# Fitting a minibinder to a YhcG N-terminal domain

The target was a YhcG N-terminal domain-containing protein from Bacillota, and the sequence used here may represent just one domain of it. Its binding site was mostly helical, with a mix of aliphatic side chains, methionines, tyrosines and charged residues.

Target sequence: MVITYWNVGRRIVEQEQNGNQRAEYGAAMMDALAAELTKEYGKSYSKRNLQYFRKFYQCFPDIEIVNSCVHNLTWTHFRSLLRVPDEDARVWYMNEAAHENWNVRMLDRNIPT

The 84-residue starting minibinder: DINSEDDKKLYKKFLKEGRKMQNKRKDKLGDNEKLLEKKVKVIFKAVKKQVPDDDEGKLKKRMMAFLFFMMMFLAIHAQKLANQ

Modelled complex:
Amino acid sequence: MVITYWNVGRRIVEQEQNGNQRAEYGAAMMDALAAELTKEYGKSYSKRNLQYFRKFYQCFPDIEIVNSCVHNLTWTHFRSLLRVPDEDARVWYMNEAAHENWNVRMLDRNIPT
Amino acid sequence: DINSEDDKKLYKKFLKEGRKMQNKRKDKLGDNEKLLEKKVKVIFKAVKKQVPDDDEGKLKKRMMAFLFFMMMFLAIHAQKLANQ
């Protein structure tokens, strides 16, 4: 699950960087992609979730860092980590949550607002 | 809609490339050609609306958008089958 979402995000970012990635084409193509993926695979691939997957790859571009924690952390953990703006802090909170067995509620409480 | 000769030619190219991608990946949309054609048609309509023609590379931008869409669809479909 988590690795699938990371790969979806990677492909979205790579397409935006290699094509006309900043145009409104990207938004409309995302709408069309989300509609088709939701129809076939369900709500996990809604437009909102595709935007989260995009940000997930942007925040965690190194798959090896993500792989170190996927057996301890859920998608919801990684989604919460996306609101941490500093890259070093984000990885620190990820590692703490994985090593100390924080549930998502504990992680959310520990991340500064 | 597939109305002009240019549209028909582009759609046929998308369908041909979609079949190639499915065959190369060994992950299929199943044996249902109707499903492949349905997805290619949906992507064609989206690409035509959202990616303008340009003078020199009108196939370039549209083909890149198609390949991205089709690759995403095939990759997610294969992952779902592997998890069953």
């Amino acid at each position: 699950m988590v690795i699938t979402y990371w790969n979806v995000g990677r492909r979205i970012v790579e397409q935006e960087q290699n094509g006309n990635q900043r145009a409104e084409y990207g938004a409309a193509m995302m709408d069309a992609l989300a509609a088709e993926l939701t129809k076939e695979y369900g709500k996990s691939y809604s437009k909102r979730n595709l935007q989260y997957f995009r940000k997930f790859y942007q925040c965690f571009p190194d798959i090896e860092i993500v792989n170190s924690c996927v057996h301890n952390l859920t998608w919801t953990h990684f989604r919460s980590l996306l609101r941490v703006p500093d890259e070093d802090a984000r990885v620190w909170y990820m590692n703490e949550a994985a090593h100390e067995n924080w549930n998502v509620r504990m992680l959310d409480r520990n991340i500064p607002t | 809609d597939i109305n002009s000769e240019d549209d028909k030619k582009l759609y046929k190219k998308f369908l041909k490339e979609g079949r190639k991608m499915q065959n190369k990946r060994k992950d299929k949309l199943g044996d249902n050609e109707k499903l492949l054609e349905k997805k290619v048609k949906v992507i064609f309509k989206a690409v035509k609306k959202q990616v303008p023609d340009d003078d020199e590379g009108k196939l370039k931008k549209r083909m890149m958008a198609f390949l991205f869409f089709m690759m995403m669809f095939l990759a997610i479909h294969a992952q779902k089958l592997a998890n069953q």

All the structures described here were predicted by computer, and every outcome was calculated from the modelled interface rather than measured. Each mutant was built on the best design up to that point, called the current lead, and compared with it. Mutations always refer to the binder.

## The faces of helices 2 and 3

Q50L, at the end of binder helix 2, was strongly favored by the calculation. The original glutamine rested against target A28, while leucine reached both A28 and M29. The binder also shifted, bringing its A46 against target E36, its F68 against target M29 and its M72 against target I12. A nonpolar side chain probably suited the alanine and methionine better than a polar amide did. This mutant became the current lead.

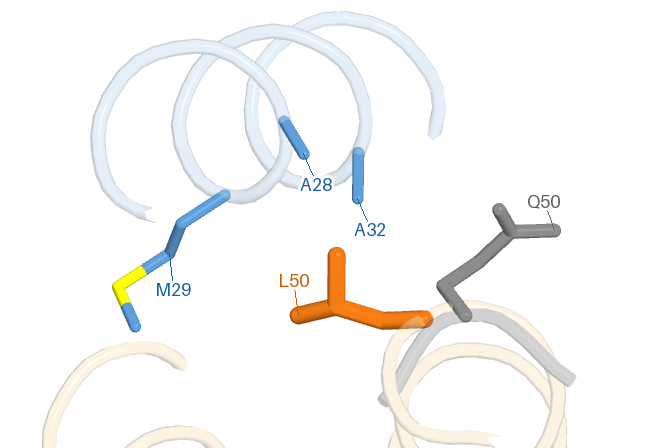
Q50L near target A28, M29 and A32, with the old binder laid onto the new pose, the old side chain in gray, the new one in orange and target residues in blue. Here and below, any dashes link polar atoms that lie close in one sampled model; the text follows the consensus of the predictions, so the two can differ.

V51W, in the loop after helix 2, was paired with F69Y in helix 3, and predicted binding was greatly reduced. In the current lead, binder V51 only grazed target Y25, while F69 lay against target M29, A32 and L33. The mutant could not be placed reliably on the target. The bulky tryptophan, the new hydroxyl on a nonpolar patch, or both may have been responsible.

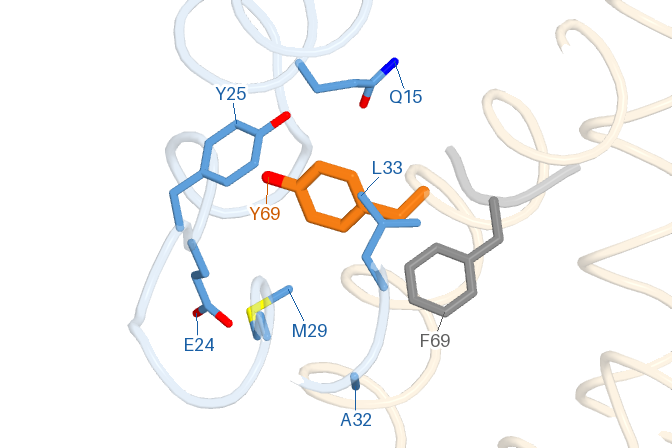
F69Y, shown with target residues including Y25, M29, A32 and L33.

The helix 3 pair M72K and H77M was expected to hurt badly. Binder M72 had been nestled among target V8, R11, I12 and L33, whereas H77 made only slight contact with target Y41. No dependable model of the complex emerged. Lysine is the likelier cause, since it would put a positive charge among hydrophobic groups and beside an arginine, but neither mutation was tested alone.

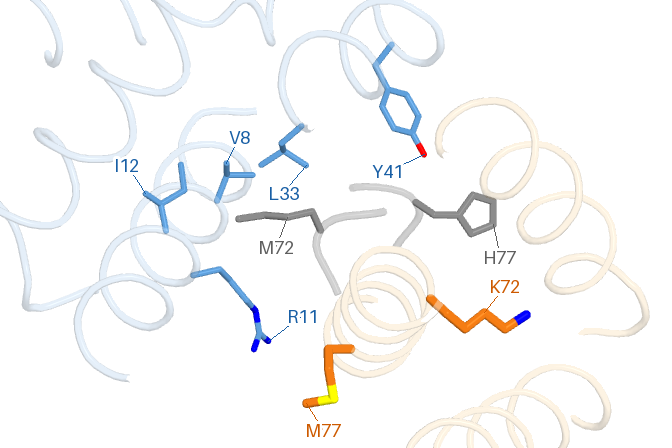
M72K and H77M laid onto the earlier design's pose, with target V8, R11, I12, L33 and Y41.

F69M, a single mutation in helix 3, reduced predicted binding. Methionine kept the contact with target L33 and added E36, but gave up M29 and A32. Elsewhere, binder F68 lost touch with target R11, M72 with target I12, and Q79 lost its hydrogen bond to target T4. The broad, rigid ring apparently seated this helix better than a flexible chain could, even a hydrophobic one.

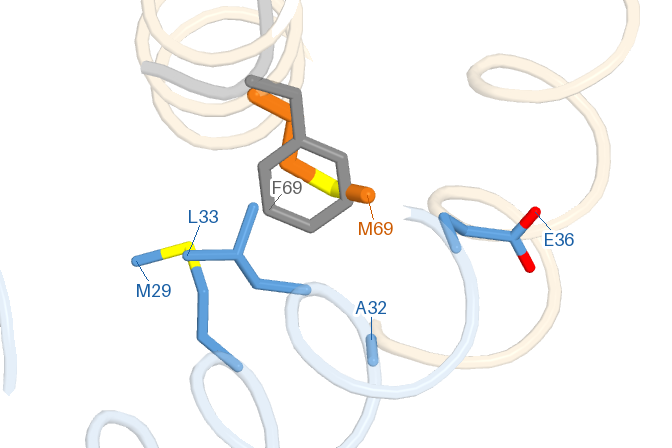
F69M beside target M29, A32, L33 and E36.

Combining V42Y in helix 2 with F68N in helix 3 was heavily disfavored. Binder V42 had merely brushed target E36, but F68 had spread across target R11, I12, Q15, M29 and L33. The mutant's position on the target was too uncertain to read contacts from. A small, polar asparagine would probably cover that surface poorly, although the larger residue at position 42 may also have interfered.

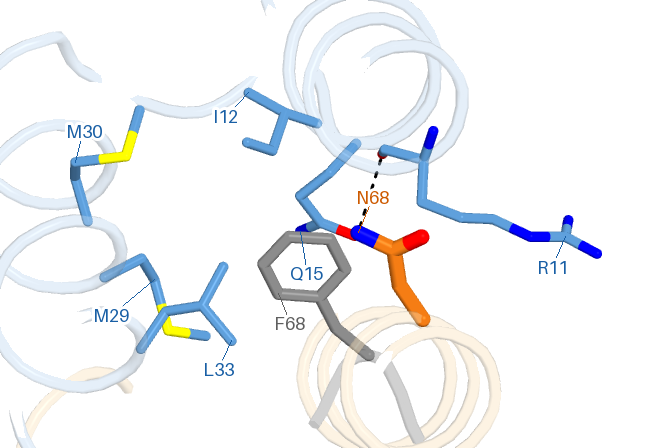
F68N with target R11, I12, Q15, M29, M30 and L33.

With F68D and Q79F, both in helix 3, predicted binding fell sharply. The mutations removed the same broadly packed ring, along with a glutamine that had touched and hydrogen-bonded to target T4. The prediction gave no trustworthy arrangement for the pair of proteins. Aspartate might in principle pair with target R11, but burying its charge near target I12, M29 and L33 would be costly. Phenylalanine at position 79 also could not replace the glutamine's side-chain hydrogen bonding.

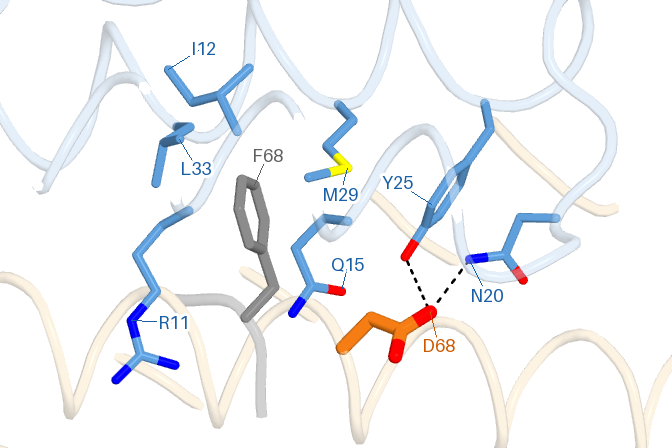
F68D among target residues including R11, I12, Q15, M29 and L33.

## Along helix 3

M72I and F73Y together improved predicted binding. Isoleucine at binder position 72 retained target V8, R11 and L33 and exchanged I12 for L37. Tyrosine at 73 kept target L37 and Y41 but lost the phenylalanine's contacts with E36 and E40, and binder I76 slipped away from target V8. The branched, less flexible isoleucine may have fitted its hydrophobic surroundings better, though the contacts do not clearly explain the gain. Both mutations were carried forward into the current lead.

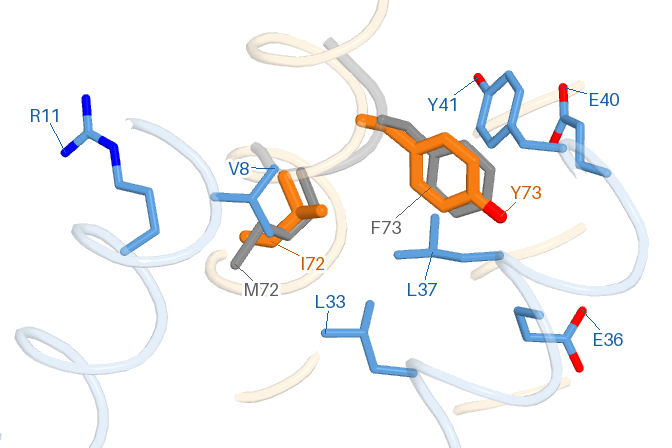
M72I and F73Y with target V8, R11, L33, E36, L37, E40 and Y41.

F68Y with I72A was strongly disfavored by the calculation. The tyrosine preserved most of the old ring's packing, against target I12, Q15, M29 and L33, and lost M30. Alanine reached only target L33, abandoning V8, R11 and L37. The binder shifted, and its F69 came off target M29. Lost bulk at position 72 is a plausible explanation, but the added hydroxyl at 68 could have contributed.

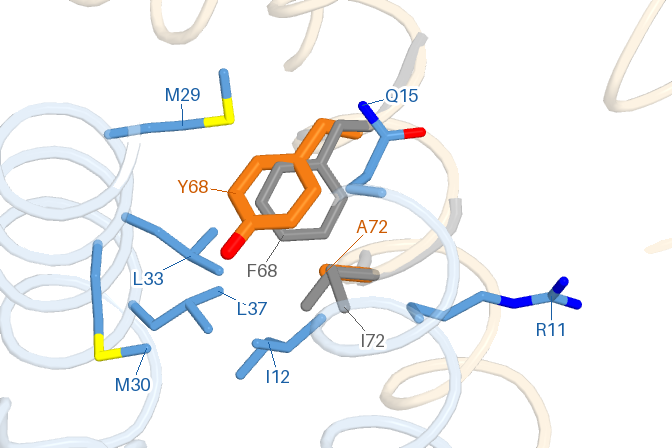
F68Y and I72A near target R11, I12, Q15, M29, M30, L33 and L37.

Pairing F68Y with I76L was also expected to hurt a great deal. In the current lead, binder F68 covered target I12, Q15, M29, M30 and L33, and I76 sat against target L37, Y41 and Y45. Although both swaps look conservative, they yielded no convincing bound structure. Tyrosine adds a polar group and leucine moves a branch point, and either might upset a close fit.

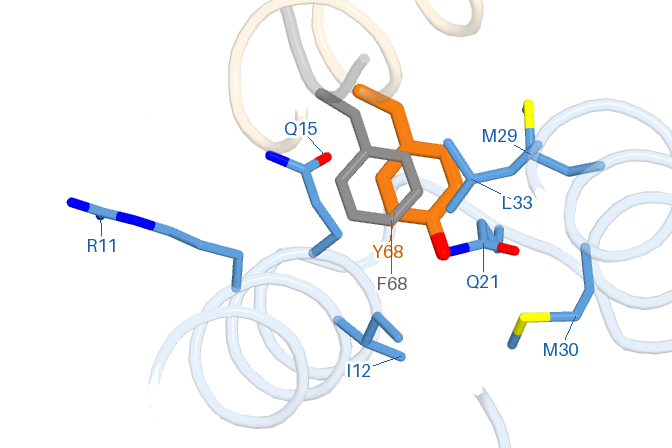
F68Y alongside target residues including I12, Q15, M29, M30 and L33.

K61V, earlier in helix 3, was then combined with I76L, and predicted binding dropped steeply. Binder K61 had leaned on target Y25 and made a backbone hydrogen bond with it, while I76 had engaged target L37, Y41 and Y45. The mutant adopted a different pose in which neither new residue held a consistent contact. Both mutants containing I76L fared poorly, which suggests that isoleucine's shape mattered, although each carried another mutation.

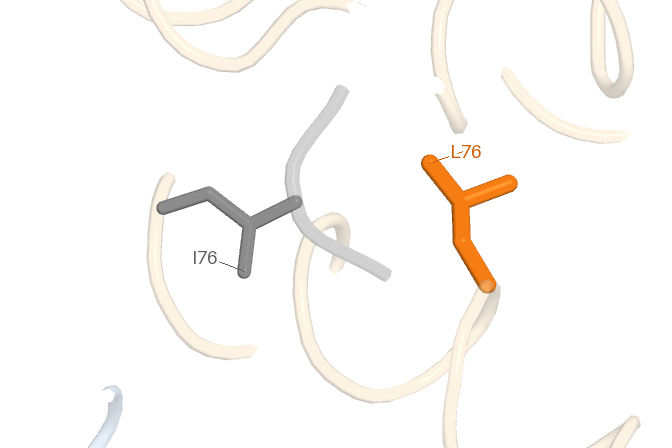
I76L, with the old binder laid onto the new pose and no target residue close enough to be drawn.

## Around the target's charged residues

K39I and V42I, both in helix 2, were favored by the calculation. Binder K39 had formed a salt bridge with target E40. Its replacement made no lasting contact, but neighboring K38 took over the bridge. At position 42, isoleucine packed against target E36, which valine had scarcely reached. Binder H77 also gained packing and a hydrogen bond with target Y41, and binder R25 no longer sat near the like charge of target R11. Fuller packing and less repulsion may both have helped, and the double mutant became the current lead.

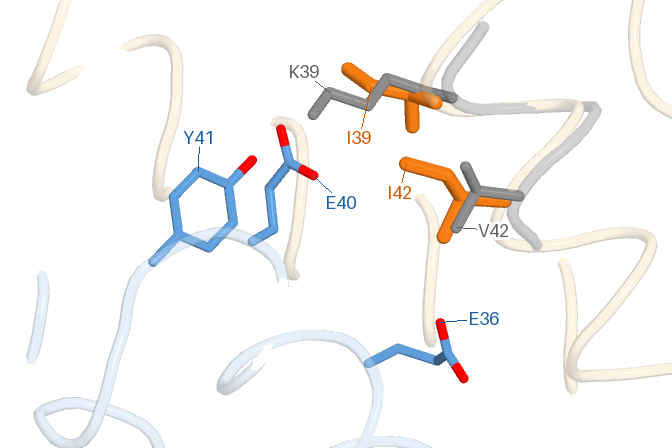
V42I and K39I with target E36, E40 and Y41.

M71E, together with the reversion Y73F in helix 3, was expected to help. Methionine at binder position 71 had simply rested on target R11, while glutamate kept that packing and added a salt bridge. The restored phenylalanine held target L37 and Y41 and regained E36, and binder I42 picked up target E40. Pairing an acid with the arginine makes chemical sense, but its effect cannot be separated from the removal of the hydroxyl. Both mutations were kept.

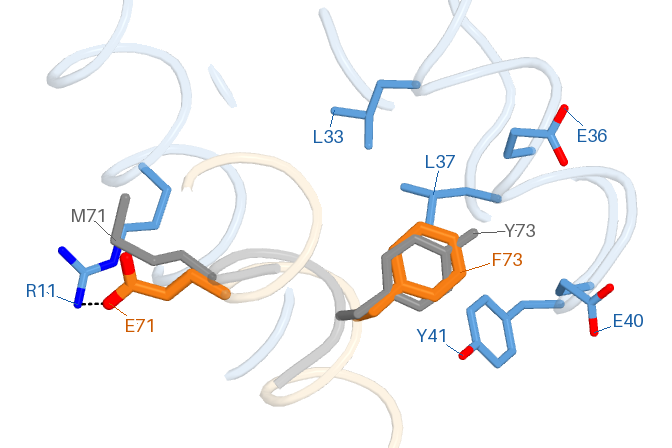
Y73F and M71E near target R11, L33, E36, L37, E40 and Y41.

F68T and E71D shortened two helix 3 side chains, and predicted binding was reduced. Aspartate maintained both the packing and the salt bridge with target R11. Threonine touched only target Q15, whereas phenylalanine had also covered R11, I12, M29, M30 and L33. That contrast points to the missing ring as the likelier cause.

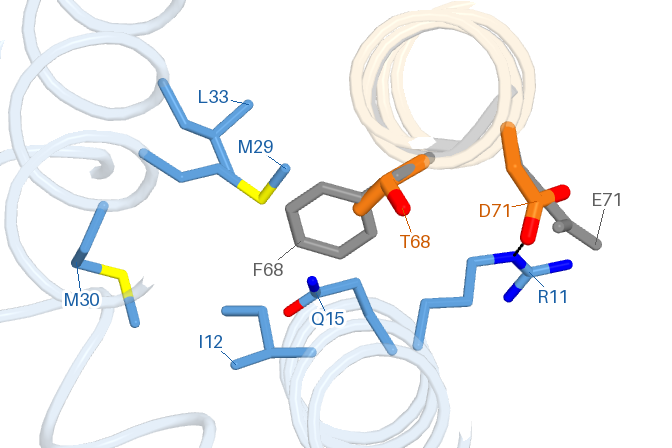
F68T and E71D beside target R11, I12, Q15, M29, M30 and L33.

## Near the target's tyrosines

V51I in the loop and H77L in helix 3 left predicted binding essentially unchanged. Binder V51 had by now settled against target Y25, a contact that isoleucine did not sustain. Leucine at 77 only skimmed target Y41, losing the histidine's packing and hydrogen bond, while binder I76 regained target V8. The gains and losses may have cancelled, and the current lead stayed as it was.

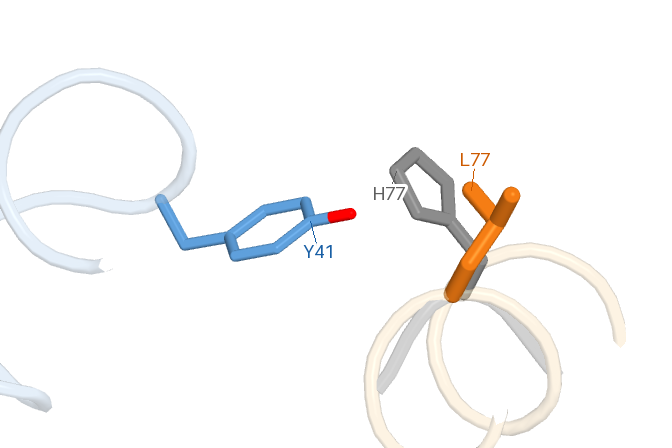
H77L next to target Y41.

H77A on its own was favored by the calculation. Alanine hardly reached target Y41, so the histidine's hydrogen bond disappeared, as did the one between binder Q79 and target T4. Binder I76 again picked up target V8. A small residue with a strong helical preference may have let the helix settle more comfortably. The contacts alone do not explain the gain, since the V8 contact also returned in the previous mutant. H77A joined the current lead.

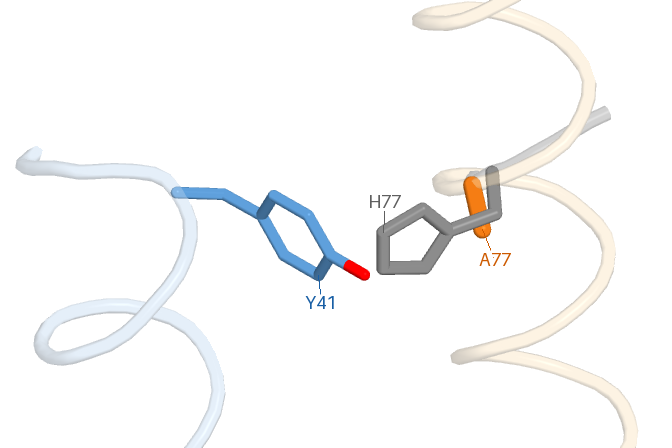
H77A next to target Y41.

I2D, near the binder's N-terminus, and A65S in helix 3 made no appreciable difference to predicted binding. Position 2 had no stable contact with the target before or after. Alanine at 65 had lightly touched target Y25 and M29, and serine formed a hydrogen bond to Y25. Binder K61 gained packing and a backbone hydrogen bond with that same tyrosine, and binder M64 met target Q21. The cost of taking polar groups out of water may have offset these additions. Neither mutation was retained.

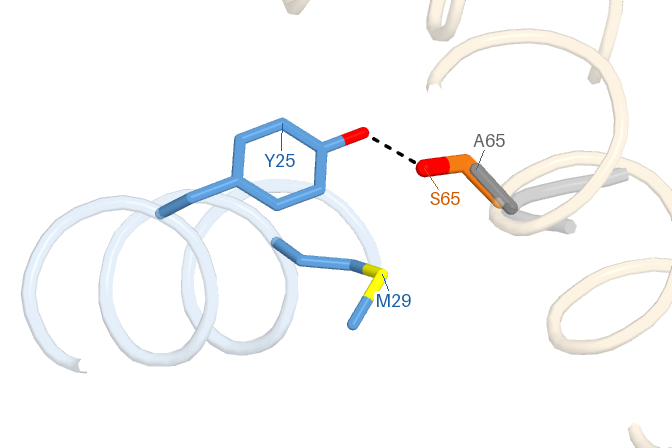
A65S with target Y25 and M29.

## The interface as a whole

The best design overall was the one produced by H77A. It differed from the start by K39I, V42I, Q50L, M71E, M72I and H77A. Its predicted binding was greatly improved over the starting design, and its interface was modelled with confidence.

Final sequence: DINSEDDKKLYKKFLKEGRKMQNKRKDKLGDNEKLLEKIVKIIFKAVKKLVPDDDEGKLKKRMMAFLFFMEIFLAIAAQKLANQ

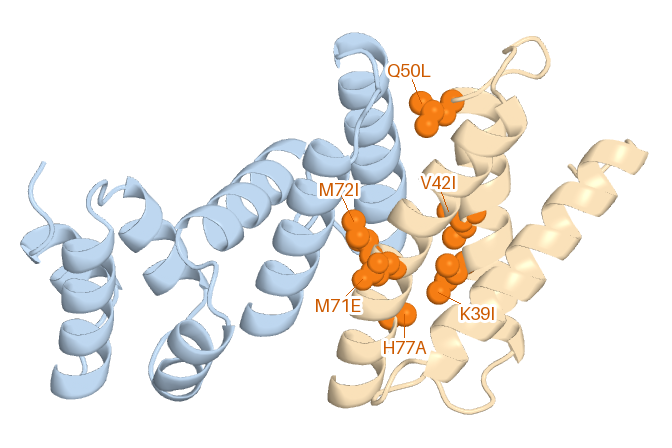
The whole final complex, with the target in pale blue, the binder in pale orange and the side chains that differ from the start as orange spheres.

The predictions favored a hydrophobic face on binder helix 3, built from F68, F69, I72, F73 and I76. The rings at 68 and 69 covered the region around target M29 and L33, I72 spanned target V8 to L37, and F73 and I76 met target L37 and Y41. Methionine was disfavored at 69. So was every mutant that replaced F68, put lysine or alanine at 72, or put leucine at 76, though all of those carried a second mutation.

Around that face, the clearest predicted preference was for leucine over glutamine at binder position 50, against target A28 and M29. The favored combinations also placed I42 against target E36 and E40, with opposite charges meeting at the edges: binder E71 with target R10 and R11, and binder K38 with target E40. Alanine was preferred to histidine at 77, and extra hydrogen bonds to the target's tyrosines were no guarantee of improvement. Overall, the calculations favored a binder that covered the nonpolar center with closely fitting side chains, kept small or polar replacements out of it, and paired charges around the rim.